Substitutions in a minibinder against a VapC family toxin

The starting design was an 88-residue helical minibinder that lay with helices 1 and 3 against a type II toxin-antitoxin system VapC family toxin from Actinomycetes. All structures were computed models, and all binding outcomes were predictions drawn from them, not measurements.

Target sequence: MTKFVLHVSAALALVSDGIDVPARHELFAPSLLRSQLLSRLYEAVRSGDLSADDAQNRMARFRRLPIRLLGDSVLQRTAWRIADRLDLDSTYDAEYLALTQLQGDALVTLDARLAAAAEGLVRIAGIDELRG

Starting design: DEEVRREVDILLGDAVKQAYSDVEFLAGRFGVDEEELREKMEGLKQGYVERVLKLGSEDEAFDLIMEFFRAFYNKAEKIAEEMAEAQQ

This is the structural model for those sequences.
Amino acid sequence: MTKFVLHVSAALALVSDGIDVPARHELFAPSLLRSQLLSRLYEAVRSGDLSADDAQNRMARFRRLPIRLLGDSVLQRTAWRIADRLDLDSTYDAEYLALTQLQGDALVTLDARLAAAAEGLVRIAGIDELRG
Amino acid sequence: DEEVRREVDILLGDAVKQAYSDVEFLAGRFGVDEEELREKMEGLKQGYVERVLKLGSEDEAFDLIMEFFRAFYNKAEKIAEEMAEAQQ
């Protein structure tokens, strides 16, 4: 089984496009993912990019995804060190990097800045790899 | 230092909580009995807890706790897969 760490940008794409993830792929994420996804969907509704009904449907799809969530304390020490090393503005993306280093095969992200920052630290996978 | 040791103890407690969450998650994912999986994993969990408590070095204790997060999930997943295969 391949262990993919799912960045919030990739989670948004999965629920937007209704992508089915094969059972041979495992989805991991920091528990932070839940809050970030909720906020991103709320912001999309406020901006007019998404209807409230569509956001509700995407939340329902997200809740059905079998994601192993890691609690914040597990990642804190490693995420702080990564964020400091990479001179990041916050620790949020570093939690995803920390989890990938801890137990992931690859980080799945559509965020180009995160992908660039992750170079040399973890393998980056595209969302198409989750399908296959 | 006592403050650093307190942080190690808190993290170890969180690792045990994560272990229980992992058992629940994997039992649901593989459709196997949660209590049976928990019982099969109890020895590994207890072994890590005892090893961490015996270490005097804070850095070694943190490293061992990180290993516990990895090893527990991987072993529990393998056992859950085996349990699911035995049900078929």
């Amino acid at each position: 089984m391949t262990k993919f760490v799912l960045h919030v940008s990739a989670a948004l794409a999965l629920v937007s496009d209704g992508i089915d993830v094969p059972a041979r792929h495992e989805l991991f994420a920091p528990s932070l993912l839940r809050s970030q996804l909720l906020s991103r969907l709320y912001e999309a509704v406020r901006s007019g990019d998404l209807s409230a009904d569509d956001a509700q449907n995407r939340m329902a799809r997200f809740r059905r995804l079998p994601i192993r969530l890691l609690g914040d304390s597990v990642l804190q020490r490693t995420a702080w060190r990564i964020a400091d090393r990479l001179d990041l503005d916050s620790t949020y993306d570093a939690e995803y990097l920390a989890l990938t280093q801890l137990q992931g095969d690859a980080l799945v992200t559509l965020d180009a800045r995160l992908a660039a920052a992750a170079e040399g630290l973890v393998r980056i996978a595209g969302i198409d790899e989750l399908r296959g | 230092d006592e403050e650093v040791r307190r942080e190690v103890d808190i993290l170890l407690g969180d690792a045990v909580k994560q272990a229980y969450s992992d058992v629940e998650f994997l039992a649901g994912r593989f459709g196997v009995d949660e209590e049976e999986l928990r019982e099969k994993m109890e020895g590994l969990k207890q072994g890590y807890v005892e090893r961490v408590l015996k270490l005097g070095s804070e850095d070694e204790a943190f490293d061992l706790i990180m290993e516990f997060f990895r090893a527990f999930y991987n072993k529990a997943e393998k056992i859950a897969e085996e349990m699911a295969e035995a049900q078929q």

Helix 1 ran from target S73 past target R68 to target E26. Helix 3 covered target V74, R77 and L102 and reached target K3 and F28. Each round was compared with the parent, the best design so far. Residues belong to the binder unless marked as the target's. Substitutions came in groups, so explanations are inferences.

1. Q18→F, F25→W and E77→D were tested. Q18 had hydrogen-bonded to the backbone of target L69 and G71, F25 had packed on target P66, I67 and R68, and E77 had formed a salt bridge with target K3. The variant was predicted to bind far more loosely than the parent. It had no reliable pose, leaving the cause unclear, although phenylalanine cannot make glutamine's hydrogen bonds.

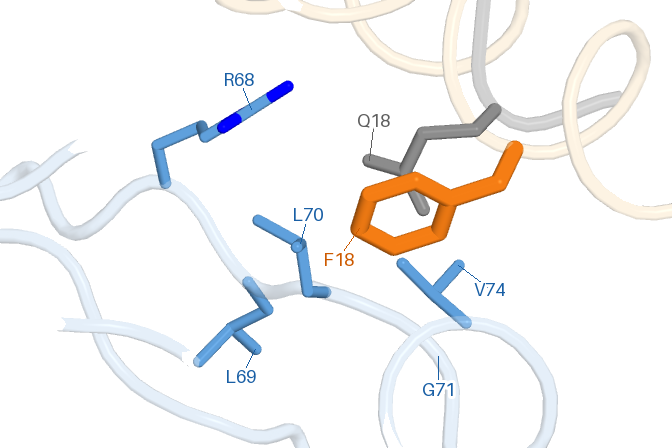
Q18→F on the parent's pose near target L69, L70 and G71, with the old side chain gray, the new one orange and target residues blue. Each close-up shows one of several predicted models, with close polar atoms joined by dashes; the description keeps to bonds found in a majority of the models.

2. Q18→E and F25→L changed the same helix 1 contacts, while Y73→F changed a helix 3 ring that had rested on target K3, F28 and R68 and hydrogen-bonded to target E26. The predicted effect on binding was a large reduction. The model could not place the variant with confidence. Losing the tyrosine hydroxyl and the ring at 25 may have contributed.

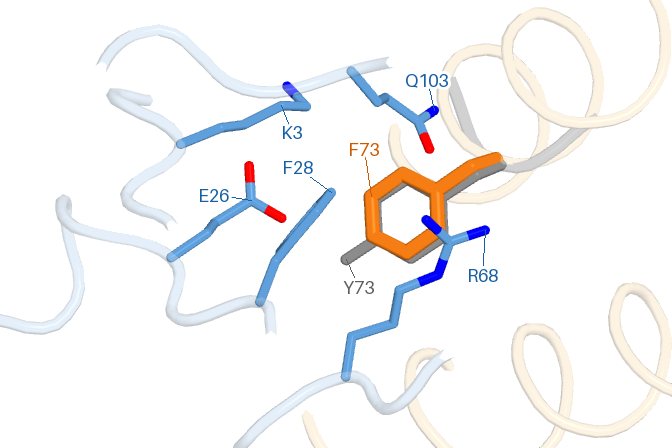
Y73→F on the parent's pose near target K3, E26 and F28.

3. F25→Y, F62→L and F69→Y replaced phenylalanines that had lain against target P66 to R68, R77 and V74, respectively. In silico, this looked like an upgrade, and it became the parent. Y69 kept target V74, reached target L102 and hydrogen-bonded to target D72, so tyrosine plausibly suited a greasy patch with an acidic edge. L62 touched target R77 and R81, Y25 kept only target R68, and Q18 lost its bonds to the target backbone.

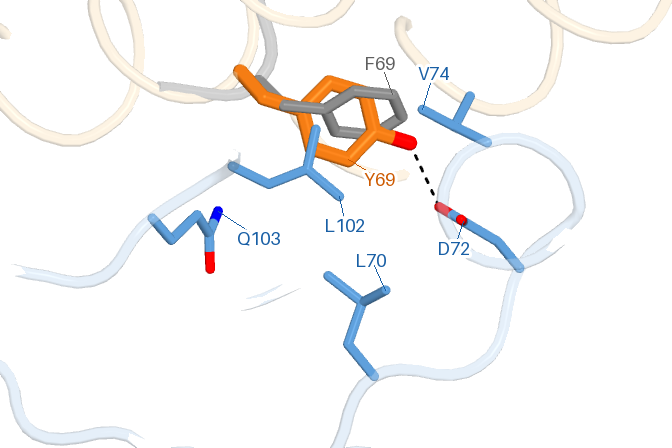
F69→Y near target D72, V74 and L102, with the old binder laid onto the new pose.

4. Y25→T, Y69→W and E77→D altered the contacts with target R68, D72 and K3, respectively. The prediction: a far worse binder. No dependable pose emerged. Tryptophan may have been too bulky, or threonine and aspartate too short to reach their partners.

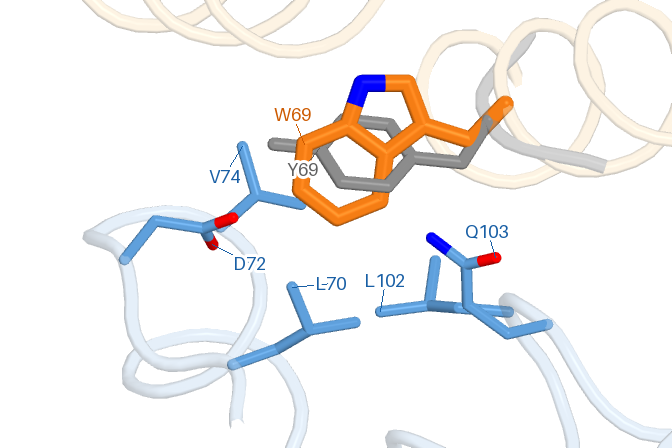
Y69→W near target D72, V74 and L102.

5. L11→Y, Q18→K and S21→D all fell on helix 1. L11 had packed on target S73 and V74, Q18 had packed on target L70, and S21 had hydrogen-bonded to target R68. Predicted affinity came out ahead, and all three were carried forward. Y11 lay against target S73 and R77, and K18 hydrogen-bonded to target Q103. These contacts may have outweighed K18's proximity to the like charge of target R68, which D21 only grazed.

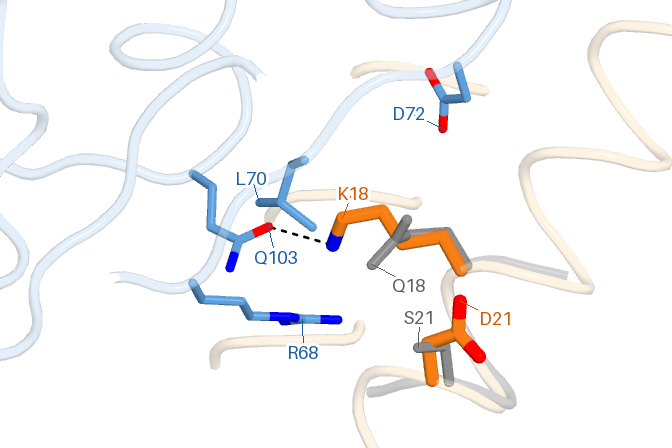
Q18→K and S21→D near target R68, L70 and Q103.

6. I10→H, L62→N and Y69→A came next. I10 had brushed target S73, L62 had packed on target R77 and R81, and Y69 had engaged target D72, V74 and L102. The resulting binder was predicted to be looser than the parent. A69 scarcely reached target L102, N62 kept only target R81, and H10 made little contact. Reduced nonpolar coverage and the lost bond to target D72 were likely causes.

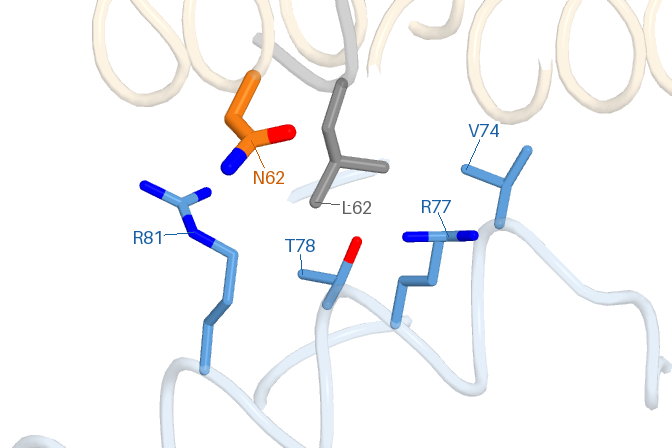
L62→N near target V74, R77 and R81.

7. D14→Y, L62→S and R70→I were combined. D14 had touched target D72 and hydrogen-bonded to the side chain and backbone of target S73. L62 had contacted target R77 and R81, and R70 had bonded to the backbone of target T100, Q101 and G104. The computed effect on binding was a steep reduction, with no trustworthy pose. Isoleucine cannot donate arginine's side-chain hydrogen bonds, one of several possible causes.

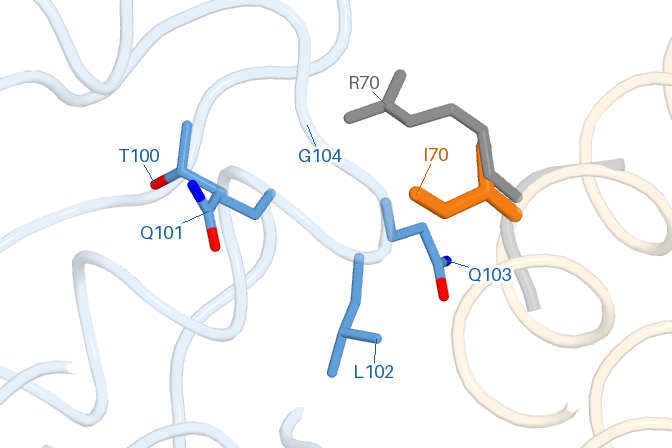
R70→I on the parent's pose near target T100, Q101 and G104.

8. Y11→F, D14→E and D22→G changed the packing on target S73 and R77, the hydrogen bonds to target S73 and a salt bridge with target R68, respectively. The model indicated a major downgrade in binding and did not settle on a pose. Glycine removed a charge and may have weakened helix 1, while glutamate may have been too long for its site.

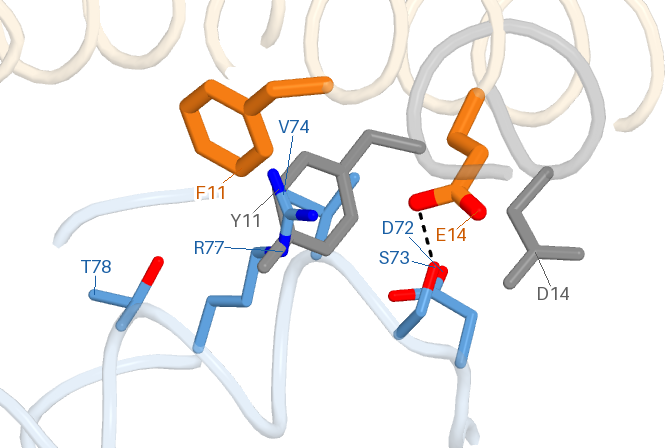
Y11→F and D14→E near target D72, S73 and R77.

9. D14→N, M66→T and R70→S replaced the partner of target S73, a methionine lying on target T78 and L102, and the arginine bonded to the backbone of target T100, Q101 and G104. The predicted result: a much worse binder. N14 bonded only to the backbone of target S73, T66 kept only target L102, and S70 lost arginine's hydrogen bonds. The shorter helix 3 side chains probably lacked the reach.

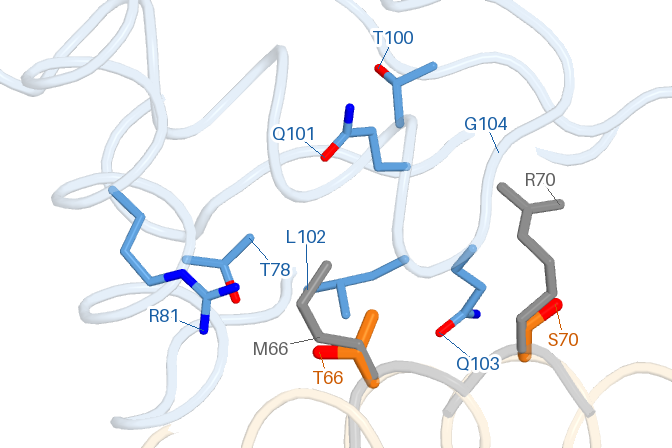
R70→S and M66→T near target T78, T100, Q101, L102 and G104.

10. G47→N, L62→I and I65→L were tested. G47, on helix 2, had made no lasting target contact, L62 had packed on target R77 and R81, and I65 on target V74. Computed affinity came out ahead, making this the parent. I62 added target V74, L65 retained it, and N47 stayed off the interface. D59 and R70 gained backbone hydrogen bonds with target R81 and L102, respectively, suggesting that helix 3 sat more snugly.

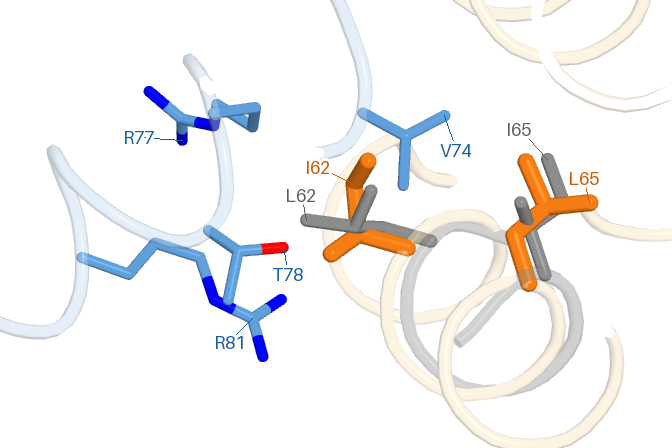
L62→I and I65→L near target V74, R77 and R81.

11. D14→I, D22→V and D63→E changed aspartates that had engaged target S73, R68 and R81, respectively. The variant was predicted to bind far more loosely, and its placement was uncertain. Isoleucine and valine could replace neither the hydrogen bonds nor the salt bridge, and both may have fitted these polar sites poorly.

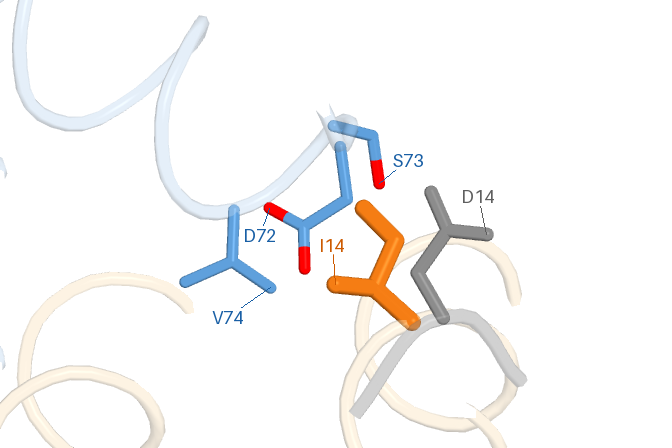
D14→I on the parent's pose near target D72 and S73.

12. D21→G, R29→Q and L65→Q followed. D21 had grazed target R68, R29 had formed a salt bridge with target E26, and L65 had packed on target V74. The predicted effect on binding was a large reduction, without a reliable pose. The lost charge pair, a polar group beside valine or a glycine within the helix could each have contributed.

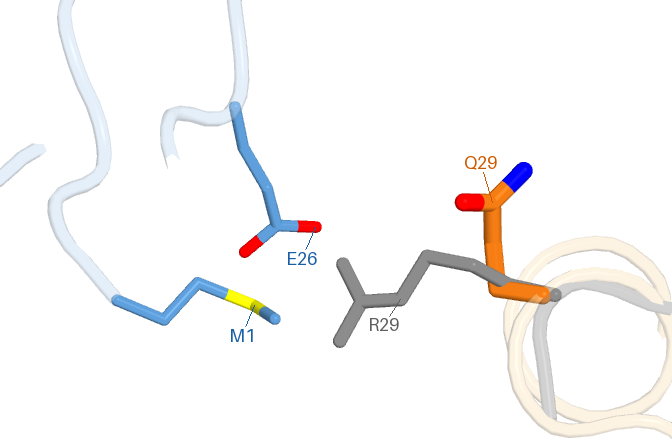
R29→Q on the parent's pose near target M1 and E26.

13. D22→S, I62→S and Y73→N replaced the partners of target R68, of target V74, R77 and R81, and of target K3, E26, F28 and Q103, respectively. In silico, this looked like a severe downgrade. No firm pose was found, but small polar side chains probably could not supply the missing charge and packing.

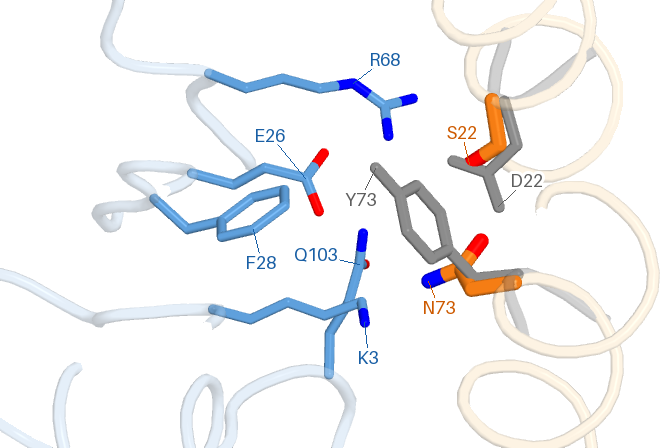
Y73→N and D22→S on the parent's pose near target K3, E26, F28 and R68.

14. I10→T, D14→Y and L65→Y changed a faint contact with target S73, the hydrogen bonds to that serine, and the packing on target V74. The prediction: a far worse binder. It adopted a different pose, with T10 on target V74, Y14 on target V74 and L102, and Y65 against target Q101 and L102. The added rings may not have fitted the original arrangement.

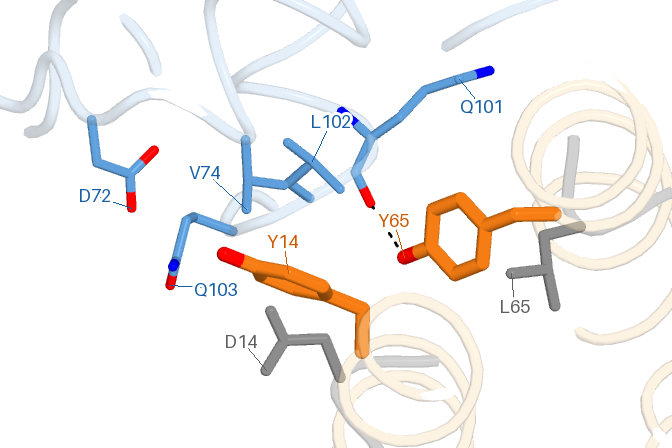
D14→Y and L65→Y near target V74, Q101 and L102, with the old binder laid onto the new pose.

15. D1→G, D21→S and I62→L were tested. D1 had made no lasting target contact, D21 had grazed target R68, and I62 had packed on target V74, R77 and R81. Predicted affinity came out about even, and the parent was kept. G1 stayed off the interface, S21 hydrogen-bonded to target R68, and L62 kept isoleucine's partners, suggesting that either side chain could serve at 62.

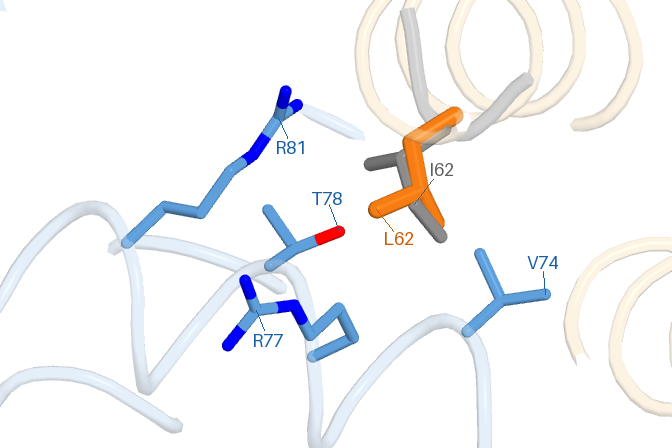
I62→L near target V74, R77 and R81.

16. D59→V, L65→I and M66→S all fell on helix 3. D59 had formed salt bridges with target R77 and R81, L65 had packed on target V74, and M66 on target T78 and L102. The variant was predicted to bind more loosely than the parent. V59 made no lasting contact, and I65 and S66 only skimmed the target. Because I65 had served in earlier parents, the lost charge and methionine packing were likelier causes.

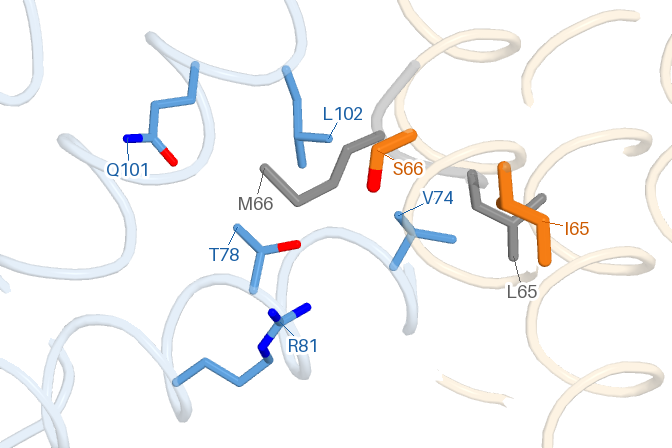
M66→S and L65→I near target V74, T78 and L102.

The best design came from round 10 and carried L11→Y, Q18→K, S21→D, F25→Y, G47→N, F62→I, I65→L and F69→Y. It had a confidently modeled interface and was predicted to bind far better than the start.

Final design: DEEVRREVDIYLGDAVKKAYDDVEYLAGRFGVDEEELREKMEGLKQNYVERVLKLGSEDEAIDLLMEFYRAFYNKAEKIAEEMAEAQQ

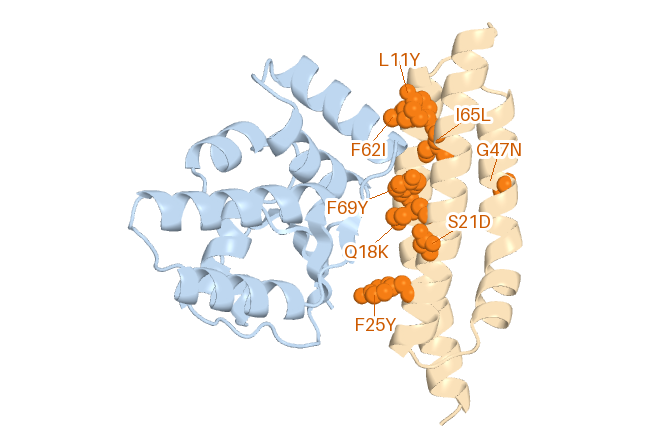
The final complex, with the target pale blue, the binder pale orange and side chains that differ from the start as orange spheres.

Although no substitution was tested alone, the predictions favored a nonpolar center with polar anchors around it. On helix 3, that meant isoleucine or leucine at 62 and 65 near target V74, methionine at 66 on target T78 and L102, and tyrosine at 69 reaching target D72. The anchors were D59 and D63 against the target's R77 and R81 patch, R70 on the backbone around target Q101, Y73 by target E26 and F28, and E77 at target K3. On helix 1, the predictions favored Y11 on target R77, D14 at target S73, K18 near target Q103, D22 and Y25 at target R68, and R29 at target E26. They disfavored variants that put small or polar side chains in the center, removed salt bridges, or replaced D14, R70 or Y73.